# Side chain by side chain: a minibinder for a DUF1311 protein

Several helices and a glycine-rich loop form the surface that this 78-residue minibinder covers on its target, a DUF1311 domain-containing protein from Profundibacter amoris. Nothing here has been made or measured; structures and outcomes alike are predictions.

Target sequence: MLPEAGAVAAQELVFSMQATDACIADSGHEGNTEQCIGVSANLCMERTNGGQSTAGMVACMGAELEAWDQRLNAAYAELMAREKAEDKEMADLGSAAPKQSPALLDMQRKWIAYRDARCNYIGAQWGGGSGTGPAVQGCHMVMTGKLALFLQQMLTDY

Starting binder: MLRSFDELSPKEKEIFHAAREFSRAEAASGGASADSDDSFEALREAMLEMGKKQGFSDSEANRLFVFLFINADADDVR

This is the structural model for those sequences.
Amino acid sequence: MLPEAGAVAAQELVFSMQATDACIADSGHEGNTEQCIGVSANLCMERTNGGQSTAGMVACMGAELEAWDQRLNAAYAELMAREKAEDKEMADLGSAAPKQSPALLDMQRKWIAYRDARCNYIGAQWGGGSGTGPAVQGCHMVMTGKLALFLQQMLTDY
Amino acid sequence: MLRSFDELSPKEKEIFHAAREFSRAEAASGGASADSDDSFEALREAMLEMGKKQGFSDSEANRLFVFLFINADADDVR
């Protein structure tokens, strides 16, 4: 009969970041919140029809990756604006303090290159087998979540 | 809450390493089609069977299978 391509996993993910946010809240301020990365993707895989097929796992981790990417970009933009203002303030005072905003830009550029290289290396550990796609996607999700949490922590100075 | 790779028992780590070796062997024997859902199901079934030999239920072994991909880069991150 007619193919069912994409009708299951691609159309109807059961996805929410709620479980990740609850995990972070339960870990407190000092806990390892990085352990909360992947919780929402895992629930998505359990709840979504076909969620543990290749396509389902990639899609569920992709949804959590997208959520982390949005959080990363929001934190980065806010940090950049704050640090440019602080850099200008220090320059107006004649300070020789190292500038923050060029360092943030440089870190972000190098992080993107490193993420791509690391996730390619992780994928290579699967030898081109069927686990490669899910492994690469998981790598992107985890690395993006970690940087998002780090940048958010930098914003929450006292 | 998902466990980190360092929290896995030696038995669980053995299953993870065997799954990657299965994937390598899968690619060596049929690499052009290694990305198919049939190949992925064979990998899952191999991991479930290895888990069963180690005393894990199918449910426990499947959670380990999913964990591999969620924590793909964990084993040497510090």
């Amino acid at each position: 009969m007619l193919p069912e391509a994409g009708a299951v996993a691609a159309q109807e993910l059961v996805f929410s970041m709620q479980a990740t946010d609850a995990c972070i809240a339960d870990s407190g301020h000092e806990g390892n919140t990085e352990q909360c990365i992947g919780v929402s993707a895992n629930l998505c895989m359990e709840r979504t029809n076909g969620g543990q097929s290749t396509a389902g796992m990639v899609a569920c981790m992709g949804a959590e990756l997208e959520a982390w990417d949005q959080r990363l970009n929001a934190a980065y933009a806010e940090l950049m604006a704050r640090e440019k203002a602080e850099d200008k303030e220090m320059a107006d005072l004649g300070s020789a303090a190292p500038k923050q905003s060029p360092a943030l830009l440089d870190m972000q550029r190098k992080w993107i290159a490193y993420r791509d290289a690391r996730c390619n290396y992780i994928g290579a550990q699967w030898g081109g087998g069927s686990g490669t796609g899910p492994a690469v996607q998981g790598c992107h999700m985890v690395m993006t979540g970690k940087l998002a949490l780090f940048l958010q922590q930098m914003l929450t100075d006292y | 809450m998902l466990r980190s790779f360092d929290e896995l028992s030696p038995k669980e780590k053995e299953i993870f390493h065997a799954a990657r070796e299965f994937s390598r062997a899968e690619a060596a024997s049929g690499g052009a089609s290694a990305d198919s859902d049939d190949s992925f199901e064979a990998l899952r079934e191999a991991m479930l069977e290895m888990g069963k030999k180690q005393g894990f239920s199918d449910s426990e072994a499947n959670r380990l299978f999913v964990f591999l991909f969620i924590n793909a880069d964990a084993d040497d991150v510090r």

Each variant makes swaps in the parent sequence, meaning the best binder so far, and is judged against it.

## 1. F40L and D73Y

Binder F40, in helix 2, rests against target S53, T54, M57, S130, G131 and P134, while loop residue D73 salt-bridges target R118. Once F40L and D73Y are introduced, the predicted interaction is about unchanged, so neither is kept.

Leucine reaches only S53, T54 and S130, and tyrosine trades the salt bridge for contact with target I122 and W126. Gains and losses may cancel.

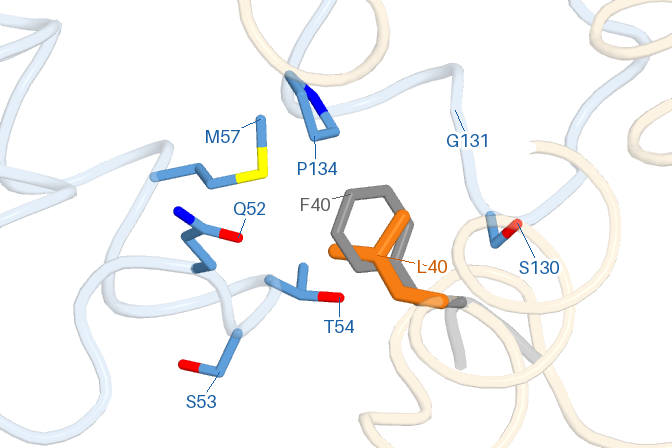
F40L with target residues including T54, M57 and P134, showing the old side chain in gray, the new in orange and the target in blue. Dashes in these pictures mark polar contacts in a single prediction; only those that persist from model to model count as bonds in the text.

## 2. A34P and D37E

Binder loop residue A34 grazes target G129 and S130, and D37 in helix 2 hydrogen-bonds to target T54. The A34P/D37E variant looks like a better binder in the model and becomes the parent sequence.

Proline meets target T132, while glutamate bonds to the target backbone at T54 and A55. Extra reach, a stiffer loop or both may help.

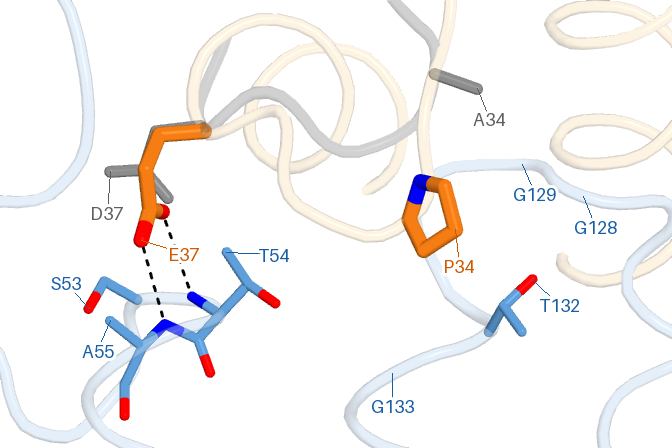
D37E and A34P with target T54, A55 and T132.

## 3. S23D and A27S

In binder helix 1, S23 hydrogen-bonds to the backbone of target W126, G129 and S130, and A27 touches target G128. The expected effect of S23D and A27S on affinity is strongly beneficial, and both carry forward.

Aspartate bonds to the target's S130 side chain and S130 and G131 backbone, and serine to its G127 backbone. Glycine-rich loops leave their backbone accessible, which probably suits these short polar side chains.

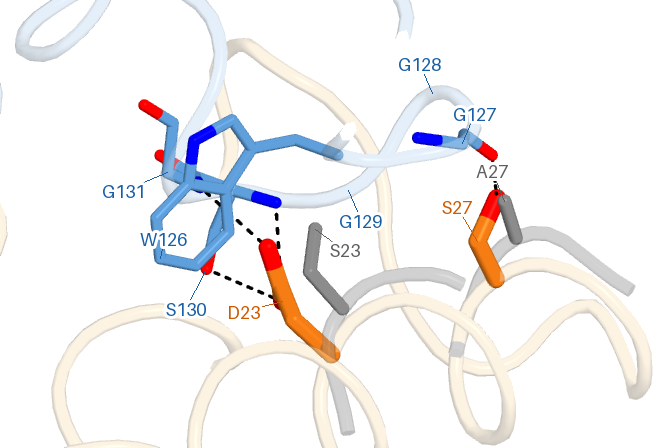
S23D and A27S with target W126 through G131.

## 4. I70V and A74E

In the binder's C-terminal loop, I70 nestles among target G38, A41, N42, M45, M61 and M141, and A74 meets target G138 and V142. With I70V and A74E, the modelled interaction weakens, and the parent sequence stays.

Valine retains only M61 and M141, glutamate makes a backbone hydrogen bond to target R118, and the binder shifts. A large charged residue may fit alanine's spot poorly.

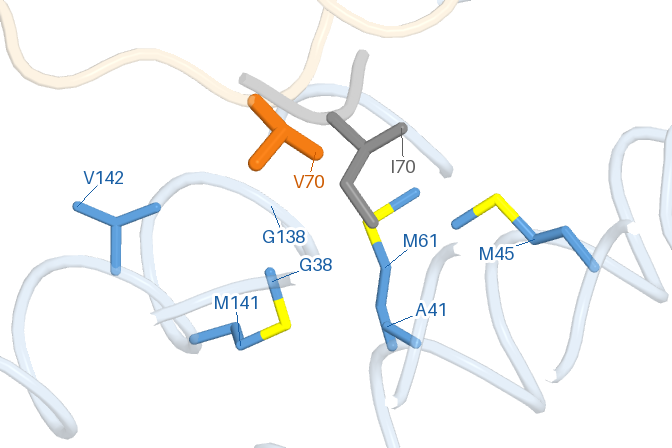
I70V with target M45, M61 and M141.

## 5. N62S and D75F

Binder N62, in helix 3, hydrogen-bonds to target Q52. Loop residue D75 salt-bridges the target's K146, touches its V142 and M143, and makes a backbone bond to its R118. The N62S/D75F variant is predicted to bind far worse and is dropped.

Serine only brushes Q52, and phenylalanine skims target Q125. Losing either polar link could be responsible.

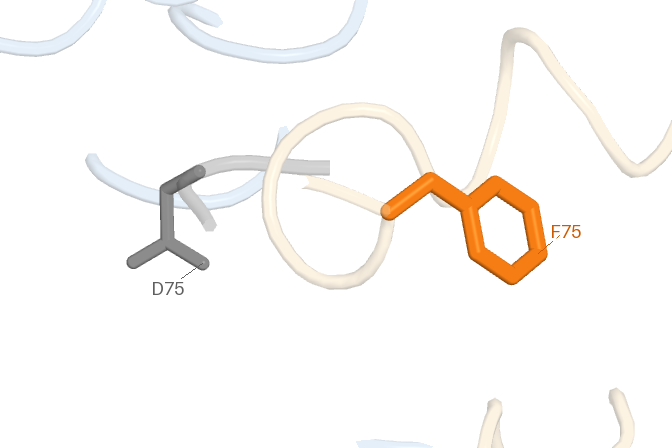
D75F, with the old binder laid onto the new pose and no target residue close enough to draw.

## 6. S33H and E37I

Binder loop residue S33 lightly touches target G128 through S130, while E37 bonds to the backbone of target T54 and A55. The computed effect of S33H and E37I on affinity is detrimental, so neither stays.

Neither new residue holds a steady contact. Isoleucine's side chain cannot hydrogen-bond, which plausibly contributes.

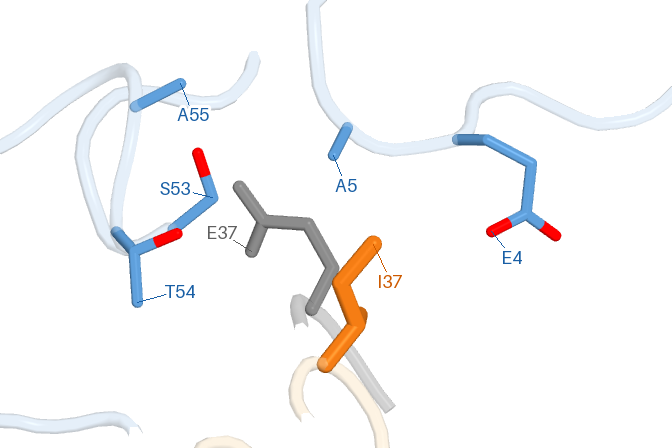
E37I with target S53, T54 and A55.

## 7. L2P and D75A

Near the binder's N-terminus, L2 bonds through its backbone to target Q35 and leans on target G38 and V39. Binder D75 pairs with target K146. Once L2P and D75A are in, the predicted interaction weakens, and the parent sequence stands.

Proline, lacking an amide hydrogen, keeps only part of the Q35 bonding, though it reaches target C23. Alanine loses touch with the target, again suggesting that D75 matters.

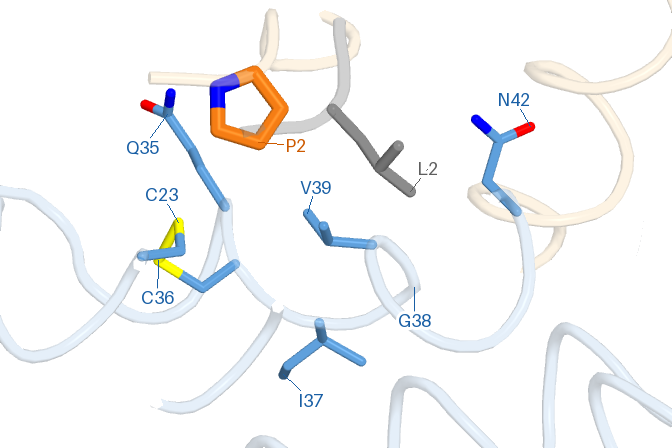
L2P with target C23, Q35 and V39.

## 8. L68F and D75H

Binder L68, in helix 3, lies against target W126, and D75 engages target R118 and K146. The L68F/D75H variant looks like a much worse binder in the model and is set aside.

Phenylalanine still meets W126, but binder R20 and D23 no longer rest on it, and histidine finds no stable partner. Crowding at W126 or the missing salt bridge may be the cause.

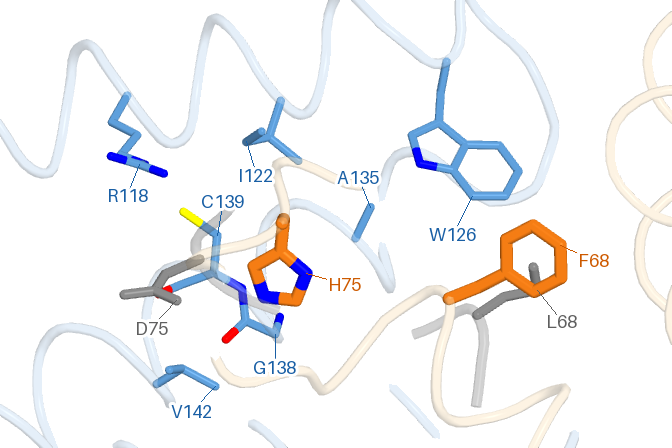
D75H and L68F with target R118, W126 and V142.

## 9. K52A and I70V

Binder K52, in helix 2, has no lasting target contact, while I70 sits by target M45, M61 and M141. The expected effect of K52A and I70V on affinity is beneficial, and both join the parent sequence.

Alanine also stays clear of the target, and valine keeps target G38, M45 and M61. The contacts do not explain the gain. Still, valine is tolerated here, which casts suspicion on A74E in variant 4.

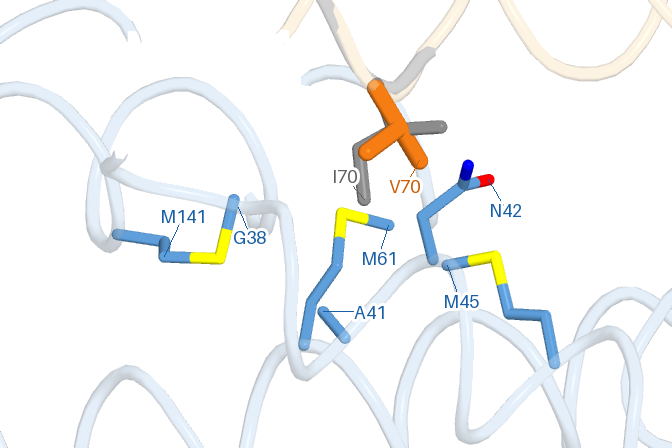
I70V with target G38, M45 and M61.

## 10. R20K and D73S

Binder R20, in helix 1, lies along target Q125 and W126, whereas D73 now lacks a steady partner. With R20K and D73S, the modelled interaction weakens sharply, and both are discarded.

Lysine keeps W126 and hydrogen-bonds to Q125, and serine contacts target R118 and C139. Losses elsewhere, including binder S27's bond to target G128, may outweigh this.

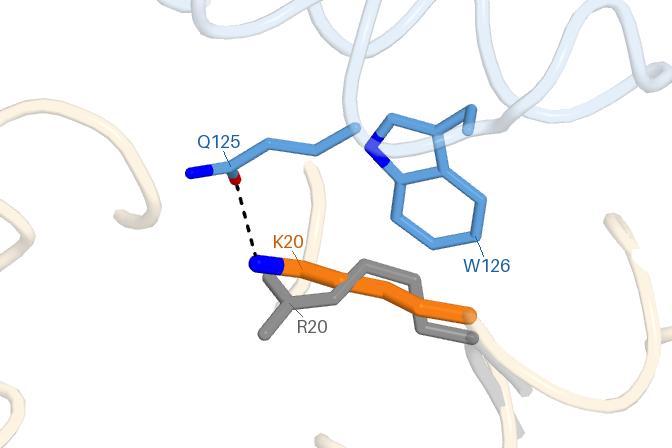
R20K with target Q125 and W126.

## 11. S4K and D73S

In the binder's terminal loops, S4 grazes target Q35 and D73 has no consistent contact. The S4K/D73S variant is predicted to be a far worse binder, leaving the parent sequence in place.

Lysine settles against Q35, while serine makes only glancing contacts. Binder F65 and L68 lose target M57 and W126 respectively, so the harm may be indirect.

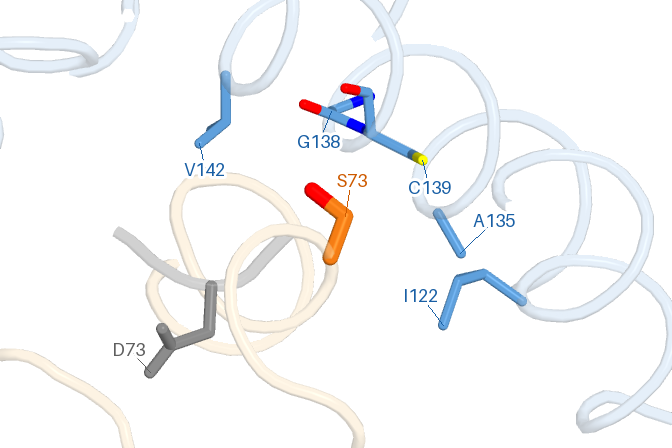
D73S with target I122, A135 and C139, the old binder laid onto the new pose.

## 12. D73S and A74E

Binder D73 remains unengaged, and its neighbour A74 touches target G138. The computed effect of D73S and A74E on affinity is severely detrimental, and neither is kept.

Glutamate lies against target R118, which serine just brushes. Every variant containing D73S fares badly, but the swap never appears alone, and its own contacts offer no explanation.

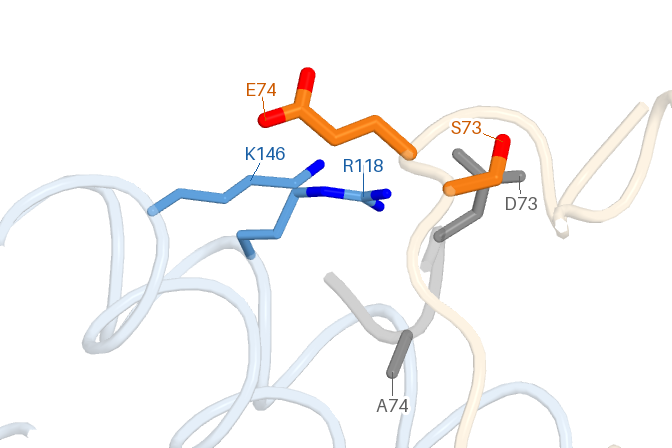
A74E and D73S with target R118 and K146, the old binder laid onto the new pose.

## 13. R3L and E37D

Binder loop residue R3 skims target Q35, and E37 reaches the backbone of target T54 and A55. Once R3L and E37D are introduced, the predicted interaction weakens greatly, so the parent sequence stays.

Leucine makes no steady contact, and aspartate loses the backbone bonds. As in variant 2, length seems to matter at position 37, since the charge is the same.

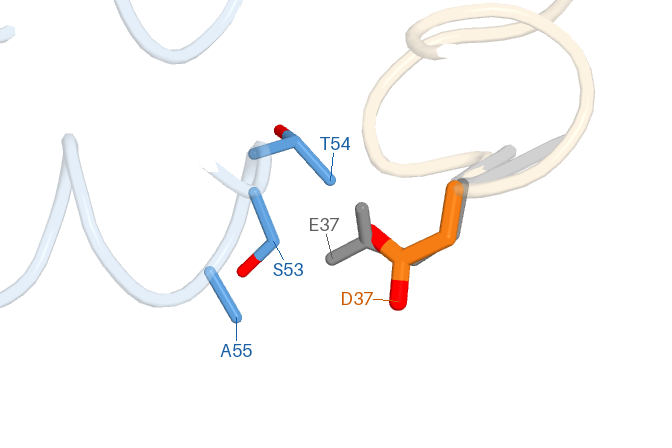
E37D with target S53, T54 and A55.

## 14. R3K and L43A

Binder R3 only grazes target Q35, as L43 in helix 2 does target W126 and S130. The R3K/L43A variant looks like a far worse binder in the model and is dropped.

The binder cannot be placed reliably, so there are no new contacts to read. Perhaps L43 supports the binder's own fold.

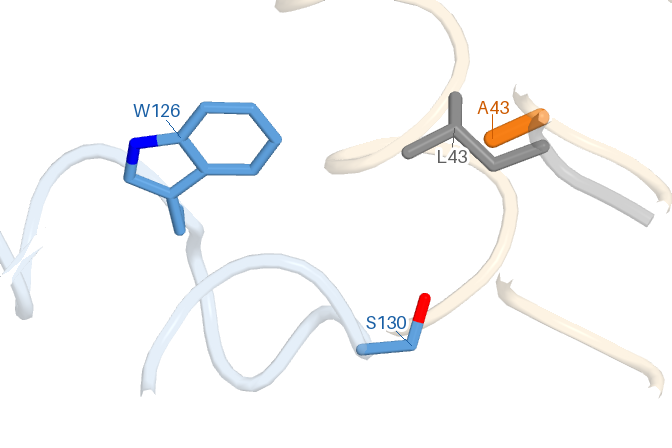
L43A with target W126 and S130.

## 15. S33A and A74E

Binder S33 now shares a backbone-to-backbone bond with target S130, and A74 sits against target G138. The expected effect of S33A and A74E on affinity is strongly detrimental, and neither carries forward.

The S130 bond disappears and the binder shifts, although glutamate bonds to target R118 and salt-bridges target K146. It may compete with binder D75 for those partners.

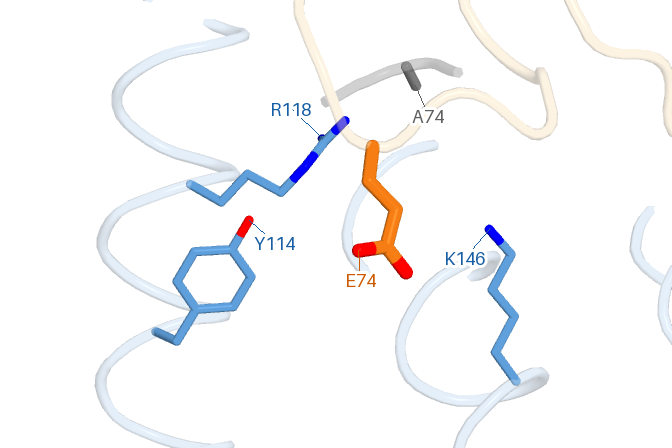
A74E with target Y114, R118 and K146, the old binder laid onto the new pose.

## 16. F40L and R44K

In binder helix 2, F40 spans target residues including M57, S130, G131 and P134, while R44 bonds to both the backbone and side chain of target Q52. With F40L and R44K, the modelled interaction weakens sharply, and both are rejected.

Leucine keeps only target S53, T54 and M57, and lysine loses the Q52 backbone bond. F40L came with no net penalty in variant 1, so the difference may lie in R44K, the changed parent sequence or earlier compensation by D73Y.

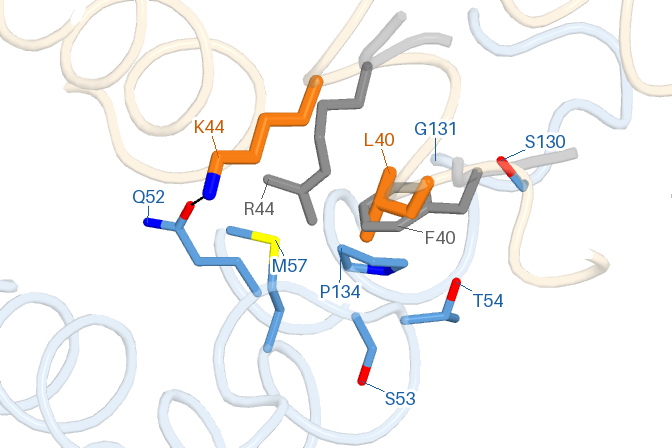
F40L and R44K with target Q52, M57 and P134.

## What this target wants

The best design is variant 9, which carries S23D, A27S, A34P, D37E, K52A and I70V. It is predicted to bind far better than the start, with a confidently modelled interface.

Final binder: MLRSFDELSPKEKEIFHAAREFDRAESASGGASPDSEDSFEALREAMLEMGAKQGFSDSEANRLFVFLFVNADADDVR

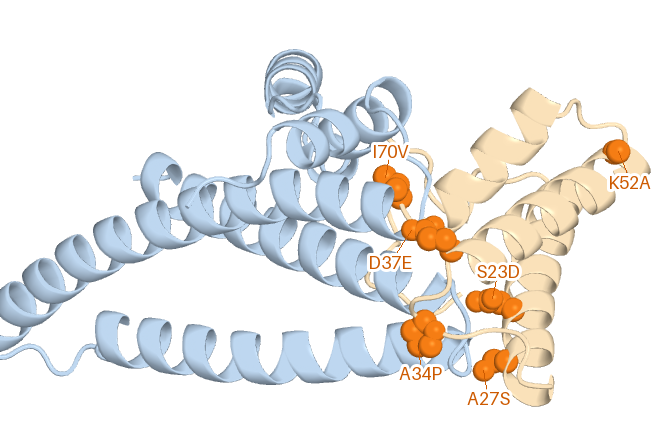
The final complex, with the target pale blue, the binder pale orange and side chains that differ from the start as orange spheres.

The predictions favor polar side chains that reach exposed target backbone: binder D23 and S27 at the glycine-rich loop, and the longer E37 at target T54 and A55. Hydrophobic contact comes from binder F40 and F69 around target M57 and P134, L68 on target W126, and valine or isoleucine at position 70 beside target M45 and M61. Binder D75 supplies an acid for target K146, R44 hydrogen-bonds to target Q52, and the L2 backbone holds target Q35.

The predictions disfavor variants that remove the D75 acid, make binder position 37 shorter or nonpolar, or include D73S or A74E. Even residues with little target contact can be risky to change. Because all swaps come in pairs, these preferences remain inferences about any single position.